Student: The target is hypoxanthine phosphoribosyltransferase from Oenococcus: MTDTDPRFSKILHDHREIETAAKRIGAQIDRDYAGKTPILVVVLKGAVMWAGDLFKNISIDVEMDFIDIASYHGGIASSNEITLRTDLTSDVKDRDVIIVEDIVDTGLSLRYLESLLSRRGARSVKTATMLNKQKGHKVDIRADYVGFEIDNEFVAGYGLDYQEIWRNLPFIGVVNPDIYS

The starting design is a 63-residue minibinder: MRTIEELIEELERLAARLGPQGEEEAEAAEFALRYYLRLGEDEFARRLARLFIDVFRRRVRAQ

Modelled complex:
């Protein structure tokens, strides 16, 4: 496979590599939750393709729900406020929950979700993320299942957007710096 | 057995009842479905669509 797409400076992971990661993590989830029925809480919109790959590769019974959160700043520095745009409908009290994320960057959305679900009485809360930017973390938080560790680079594709486009690309790429600033 | 087109239409009907945000969320779900259809995994795409429909039905009922 050659990288001939000028929108990206490099291709990090193609769909084959992502499927392989989903198989690995799905097997881990099968073992960790044997005899249980966890709820996969998919963080919209970016995590939907990753969630599909995980569902394909999990053999135990699971439930699915969606949650949609956003950062909102009335002109202040990004990422310190998280708001709930669409809540999940599942009762998570005494349930095992797996948050499904496309990327853990600052960790603020993950911290928010873990706190929210714990306050609602979830028995356990873990996270399965496709990507982890360890160097981007602003808080001491970590996902329990990680598809790929990536450098502190701006990425898009496979559910991850650039200005609401490119979510549908069948790969994850580093966006060419000439395109953004 | 319902076709993928029938399932997508049901998803869109449910999403319309949730307003513009629900429609955006259904669009994201449909991207995932179209991805699996491009891979030739039609049975999985139908299974995944039914899961999405179940989620949207619960959201409509919760309104």
């Amino acid at each position: 496979m050659t990288d001939t797409d000028p929108r990206f400076s490099k291709i990090l992971h193609d769909h084959r590599e992502i499927e392989t990661a989903a198989k690995r993590i799905g097997a881990q989830i099968d073992r960790d939750y044997a005899g249980k029925t966890p709820i996969l809480v998919v963080v919209l919109k970016g995590a939907v393709m990753w969630a599909g790959d995980l569902f394909k590769n999990i053999s135990i019974d699971v439930e699915m729900d969606f949650i949609d959160i956003a950062s909102y700043h009335g002109g202040i520095a990004s990422s310190n406020e998280i708001t709930l745009r669409t809540d999940l409908t599942s009762d998570v009290k005494d349930r095992d929950v797996i948050i499904v994320e496309d990327i853990v960057d600052t960790g603020l959305s993950l911290r928010y979700l873990e706190s929210l679900l714990s306050r609602r009485g979830a028995r356990s809360v873990k996270t399965a993320t496709m990507l982890n930017k360890q160097k981007g973390h602003k808080v001491d938080i970590r996902a329990d299942y990680v598809g790929f560790e990536i450098d502190n680079e701006f990425v898009a594709g496979y559910g991850l957007d650039y200005q609401e486009i490119w979510r549908n690309l069948p790969f994850i790429g580093v966006v060419n710096p000439d395109i953004y600033s | 057995m319902r076709t993928i087109e029938e399932l997508i239409e049901e998803l869109e009907r449910l999403a319309a009842r949730l307003g513009p945000q629900g429609e955006e969320e259904a669009e994201a779900a449909e991207f995932a479905l179209r991805y699996y259809l491009r891979l030739g995994e039609d049975e999985f795409a139908r299974r995944l669509a039914r899961l999405f429909i179940d989620v949207f039905r619960r959201r409509v009922r919760a309104q």

What does the site look like?

Tutor: The target offers hydrophobic side chains, including Val48, Met49, Phe55, Met64 and Phe66, among charged ones such as Lys45, Asp53, Lys56, Asp65, Asp68 and Arg85. The binder faces them with its second and third helices. Every structure and binding effect we discuss is predicted, not measured.

Student: Binder Ala28, in helix 2, rests against target Lys45. What is the expected effect of Ala28 to Val?

Tutor: It is expected to enhance binding, so this variant becomes the baseline. Valine keeps target Lys45 and also reaches Val48, though binder Glu25 stops packing against target Thr86. The two extra methyl groups probably fill spare room.

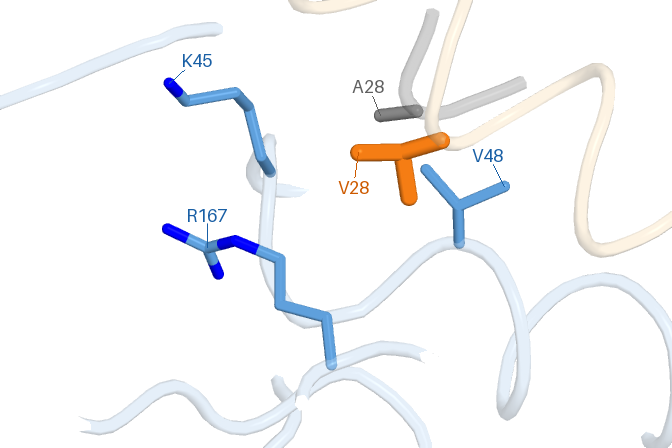
Ala28 to Val beside target Lys45, Val48 and Arg167, with the old side chain gray, the new one orange and target residues blue. The close-ups each come from a single predicted structure, whose polar contacts are dashed; the discussion ignores those that don't recur across predictions.

Student: Binder Phe52, in helix 3, touches target Val48, Met64 and Phe66. Say we swap Phe52 to Val: gain, loss or no real change?

Tutor: A large predicted loss. Valine reaches only Phe66, and binder Val55 loses target Met64 and Asp65, although binder Arg58 gains a salt bridge to Asp65. Spanning this patch seems to take a large side chain.

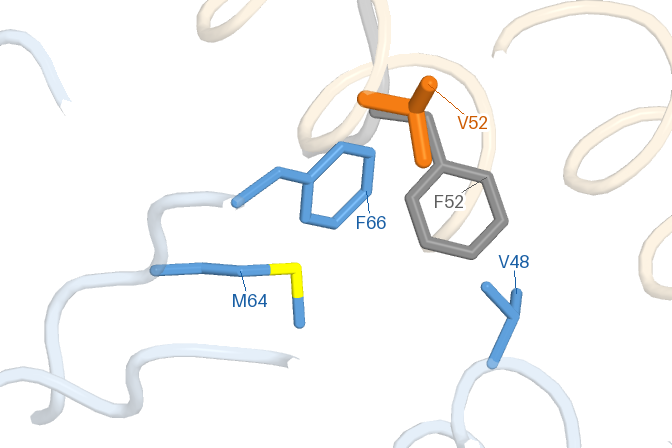
Phe52 to Val, with target Val48, Met64 and Phe66.

Student: One turn along, binder Val55 lies against target Met64, Asp65 and Phe66. Does Val55 to Ala give the target a stronger partner than the baseline?

Tutor: No, a much weaker one is predicted. Alanine keeps only Phe66. Some contacts form elsewhere, but binder Leu48, Phe52 and Phe56 lose target Phe55, Met64 and Phe66, respectively. Valine may help seat the whole helix.

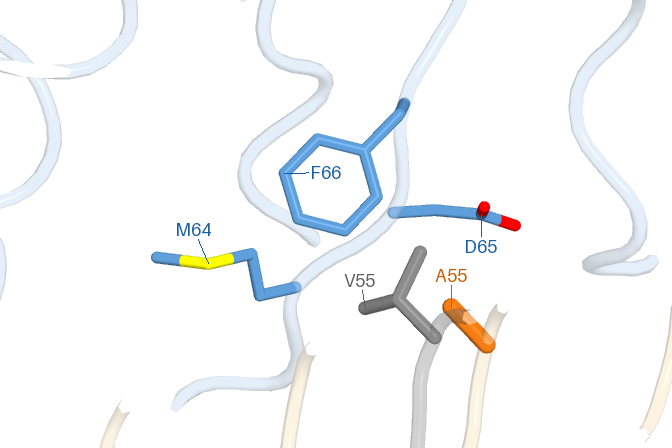
Val55 to Ala, with target Met64, Asp65 and Phe66.

Student: Binder Leu48, also in helix 3, leans on target Phe55. Does Leu48 to Gln cost us anything?

Tutor: Yes, much of the predicted binding, and the variant cannot be placed reliably on the target. A polar amide is probably hard to bury beside that aromatic ring.

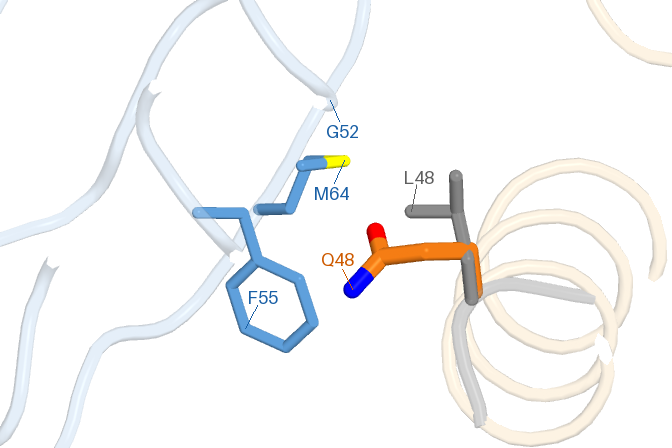
Leu48 to Gln, overlaid on the baseline pose, with target Gly52, Phe55 and Met64.

Student: In helix 3, binder Leu51 touches target Phe55 and Met64, and binder Arg59 touches target Thr86. What should we expect from Leu51 to Lys with Arg59 to Tyr?

Tutor: The pair is expected to diminish binding sharply, leaving no trustworthy bound structure. Lysine's charge beside hydrophobic residues is a plausible cause, but the two effects cannot be separated.

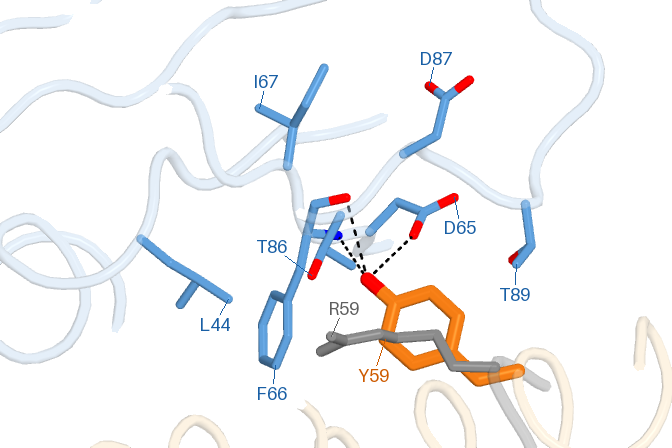
Arg59 to Tyr, with target residues including Asp65, Phe66, Thr86 and Thr89.

Student: Binder Phe44, early in helix 3, covers target Phe55 and Lys56. Is Phe44 to Tyr a gain, a loss or neither?

Tutor: No real change is predicted, so Phe44 stays. Tyrosine keeps both contacts and hydrogen-bonds to the target backbone at Gly52 and Lys56, while binder Tyr36 also bonds to Gly52. Such bonds may only repay the cost of taking polar groups out of water.

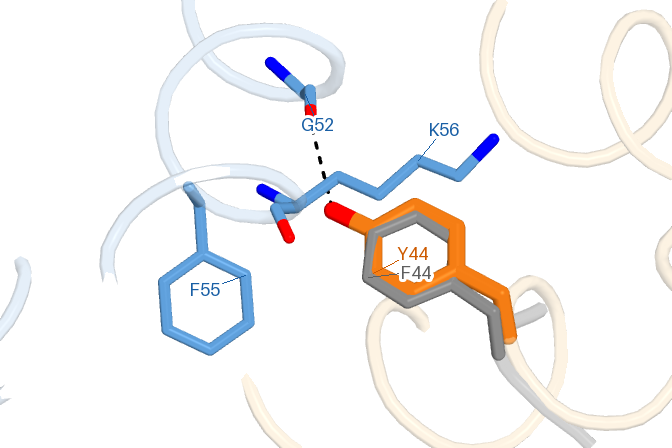
Phe44 to Tyr, with target Gly52, Phe55 and Lys56.

Student: Back to binder Leu51, against target Phe55 and Met64. Does Leu51 to His make a stronger partner?

Tutor: No, a far weaker one in the prediction. Histidine keeps Phe55 but loses Met64, and binder Tyr35 parts from target His15. A flat, polar ring probably suits this spot less than an aliphatic side chain does.

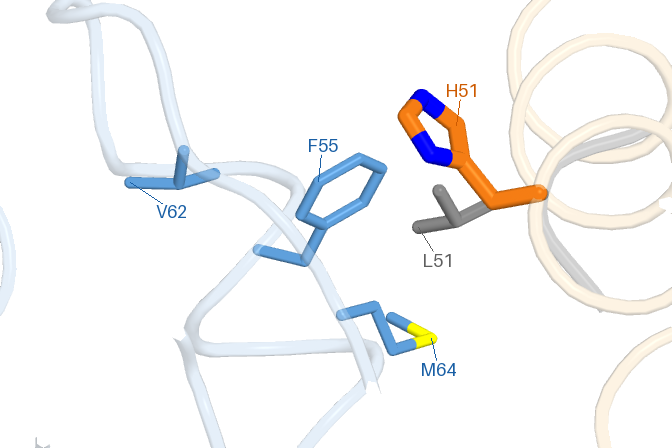
Leu51 to His, with target Phe55, Val62 and Met64.

Student: In helix 2, binder Gln21 hydrogen-bonds to target Asp68 and Thr86 and touches Arg85. Binder Glu25 touches target Leu44, close to the like charge of Asp68. Does Gln21 to Arg with Glu25 to Gln cost anything?

Tutor: No, predicted binding improves, and both swaps join the baseline. Arg21 lies along target Arg85 despite their like charges and bonds to its backbone. Gln25 keeps target Leu44 and bonds to Thr86. Binder Arg59 gains a salt bridge to target Asp65 and a bond to the Asp87 backbone. Relieving the repulsion with Asp68 may help, but neither swap can take the credit alone.

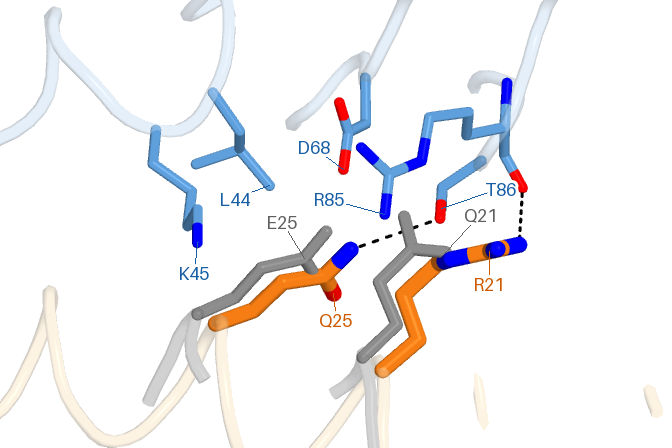
Gln21 to Arg and Glu25 to Gln, with target Leu44, Lys45, Asp68, Arg85 and Thr86.

Student: With binder Arg21 now against target Arg85, what is the expected effect of Arg21 to Trp?

Tutor: It is expected to diminish binding greatly, and no dependable placement emerges. Glutamine and arginine are flexible and both find hydrogen bonds here, which a bulky, rigid indole may be unable to do.

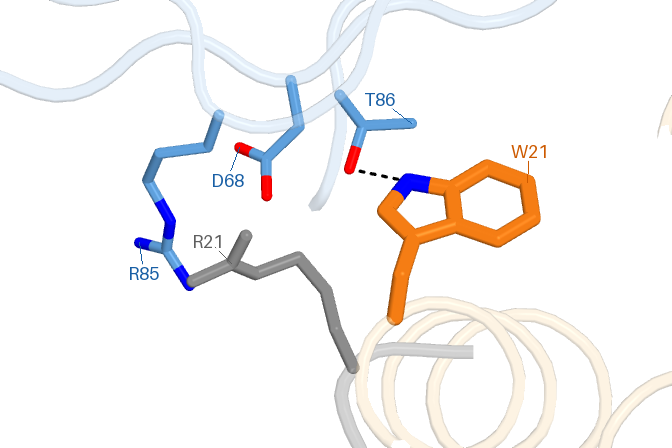
Arg21 to Trp, with target Asp68, Arg85 and Thr86.

Student: Binder Tyr36, in helix 2, lies over target Gly52 and hydrogen-bonds to the side chain and backbone of Asp53. Say we make Tyr36 to His: gain, loss or no change?

Tutor: A large computed loss, with the binder's position left uncertain. Histidine is probably too short to cover the glycine and still reach Asp53.

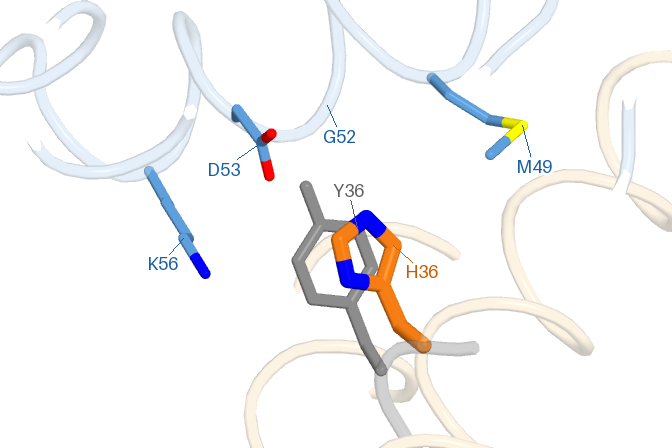
Tyr36 to His, with target Met49, Gly52, Asp53 and Lys56.

Student: Next door, binder Tyr35 touches target Met49 and Tyr158, while binder Val55 meets target Met64, Asp65 and Phe66. Does Tyr35 to Leu with Val55 to Asp give a stronger partner?

Tutor: No, it is modelled as far weaker, with no convincing bound arrangement. Aspartate would put a negative charge near Asp65 and two hydrophobic residues, which looks unfavorable, but losing the tyrosine may matter too.

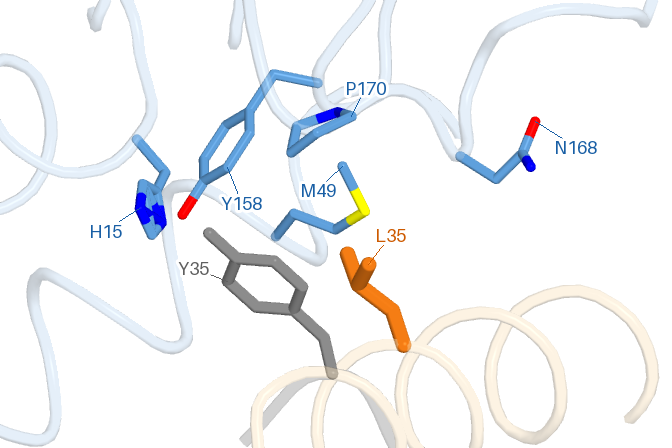
Tyr35 to Leu, with target His15, Met49, Tyr158, Asn168 and Pro170.

Student: Binder Phe31, in helix 2, touches target Met49 and Asn168, and binder Phe44 still covers target Phe55 and Lys56. Is there a cost to Phe31 to Met with Phe44 to Met?

Tutor: No, predicted binding holds about level, and the baseline stays. Both methionines keep the old contacts, and Met31 adds target Arg167. Binder Gln25 gains a bond to target Asp68, and binder Phe52 reaches target Val48. These additions don't explain the lack of improvement.

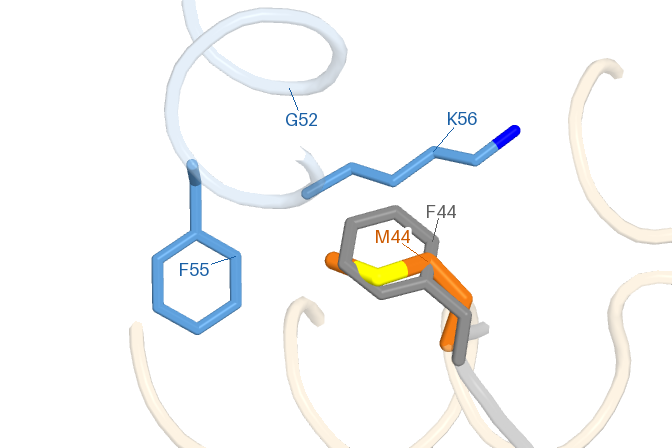
Phe44 to Met, with target Gly52, Phe55 and Lys56.

Student: Binder Ala32, in helix 2, only grazes target Val48 and Met49. What is Ala32 to Gln expected to do?

Tutor: It is expected to diminish binding severely, and the variant finds no clear seat. Alanine's light contact may reflect a tight space where a longer side chain would push the helix away.

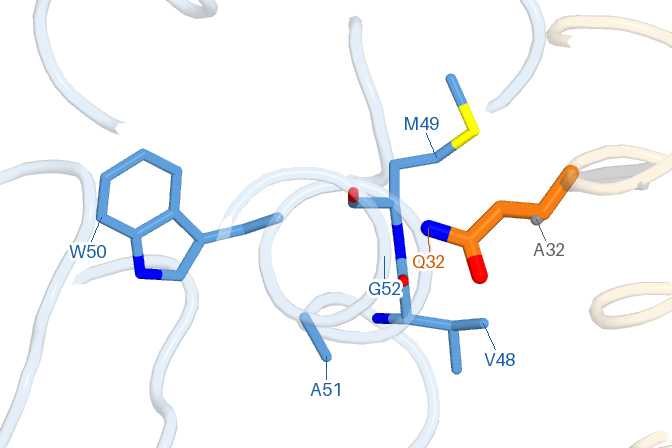
Ala32 to Gln, overlaid on the baseline pose, with target Val48 through Gly52.

Student: Binder Leu51 still touches target Phe55 and Met64. Suppose we swap Leu51 to Val: gain, loss or neither?

Tutor: A predicted gain, and Val51 enters the baseline. It keeps both contacts. Binder Gln25 bonds to target Asp68, binder Tyr36 to the target's Gly52 backbone, and binder Arg58 forms a salt bridge with target Asp65, while binder Val55 loses Met64. A smaller side chain that stays hydrophobic may let the helices settle better.

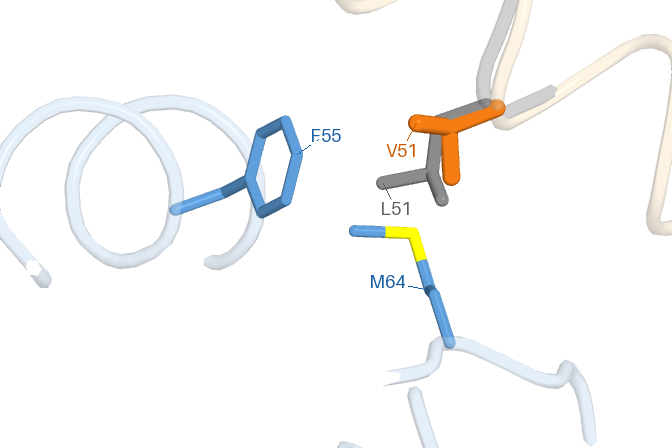
Leu51 to Val, with target Phe55 and Met64.

Student: Binder Arg47, in helix 3, also rests on target Phe55. Does Arg47 to His make a stronger partner?

Tutor: No, an equivalent one is predicted, so Arg47 stays. Histidine keeps that contact, and binder Arg59 picks up target Thr86. Either side chain seems able to cover this edge of Phe55.

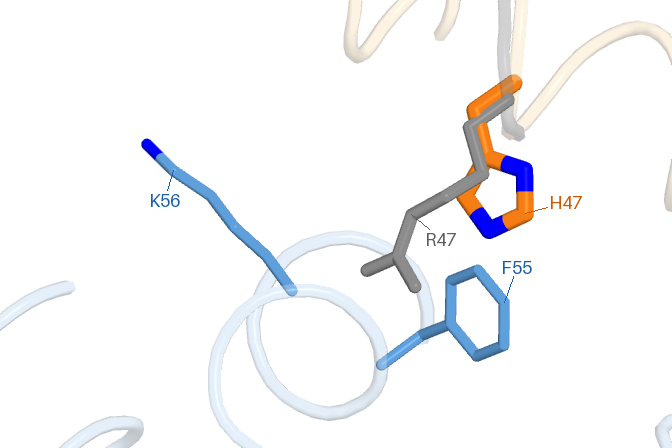
Arg47 to His, with target Phe55 and Lys56.

Student: Binder Phe31 remains against target Met49 and Asn168. Does Phe31 to Met by itself cost anything?

Tutor: No, it gains predicted binding and joins the baseline. Met31 keeps both partners and again adds target Arg167. Binder Arg59 gains target Thr86, while binder Tyr36 loses its bond to target Gly52. The flexible chain probably follows this surface better than a ring. Phe44 to Met may have cancelled that benefit earlier, though that baseline also had Leu51.

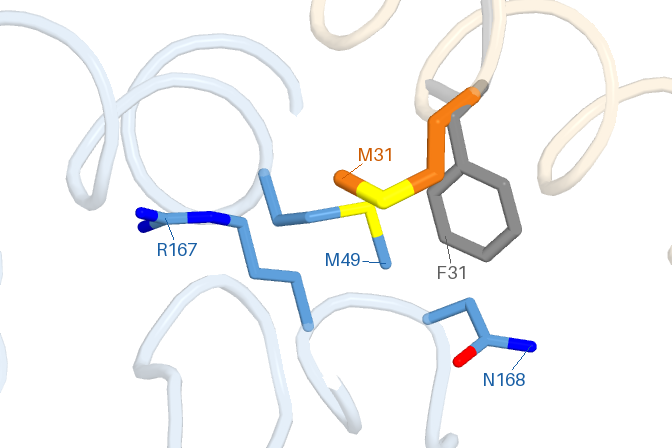
Phe31 to Met, with target Met49, Arg167 and Asn168.

Student: Binder Ala32 still just brushes target Val48 and Met49. What is the expected effect of Ala32 to Arg?

Tutor: Binding is expected to fall steeply, with no credible model of the complex. As with glutamine, the likely trouble is a long, polar side chain in a cramped, hydrophobic spot.

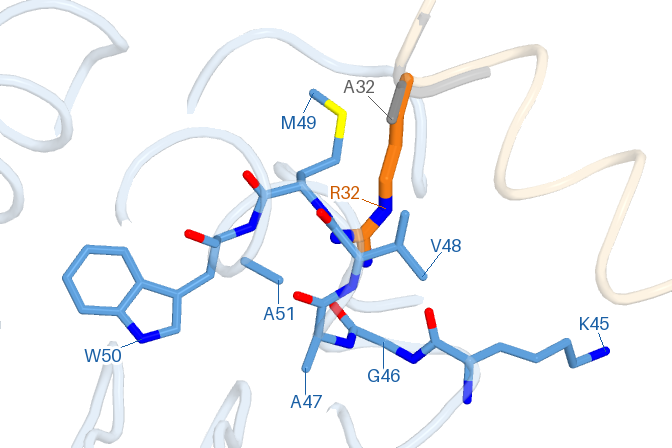
Ala32 to Arg, overlaid on the baseline pose, with target Lys45 through Ala51.

Student: Which design comes out best overall?

Tutor: The one carrying Gln21 to Arg, Glu25 to Gln, Ala28 to Val, Phe31 to Met and Leu51 to Val. It is predicted to bind far better than the start, with a confidently modelled interface.

Its sequence is: MRTIEELIEELERLAARLGPRGEEQAEVAEMALRYYLRLGEDEFARRLARVFIDVFRRRVRAQ

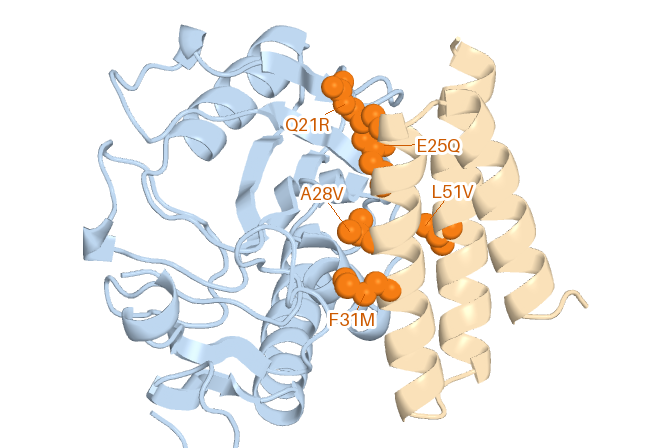
The final complex, with the target pale blue, the binder pale orange and side chains that differ from the start as orange spheres.

Student: So what does this target want from a binder?

Tutor: The predictions favor a hydrophobic face on helix 3 against target Phe55, Met64 and Phe66. On the binder, that means Leu48, the large ring of Phe52, and valines at 51 and 55. Positions 44 and 47 are more forgiving, and binder Arg58 and Arg59 pair with target Asp65.

On helix 2, they favor Val28 reaching target Val48, flexible Met31 reaching target Arg167, a small residue at 32, and Tyr36 bonding to target Asp53. Binder Arg21 and Gln25 are favored as a pair, and Tyr35 covers target Met49 and Tyr158, though no variant isolates its contribution.

They argue against shrinking binder positions 36, 52 or 55, putting tryptophan at 21, lengthening 32, or bringing polar or charged groups into the middle of the hydrophobic face.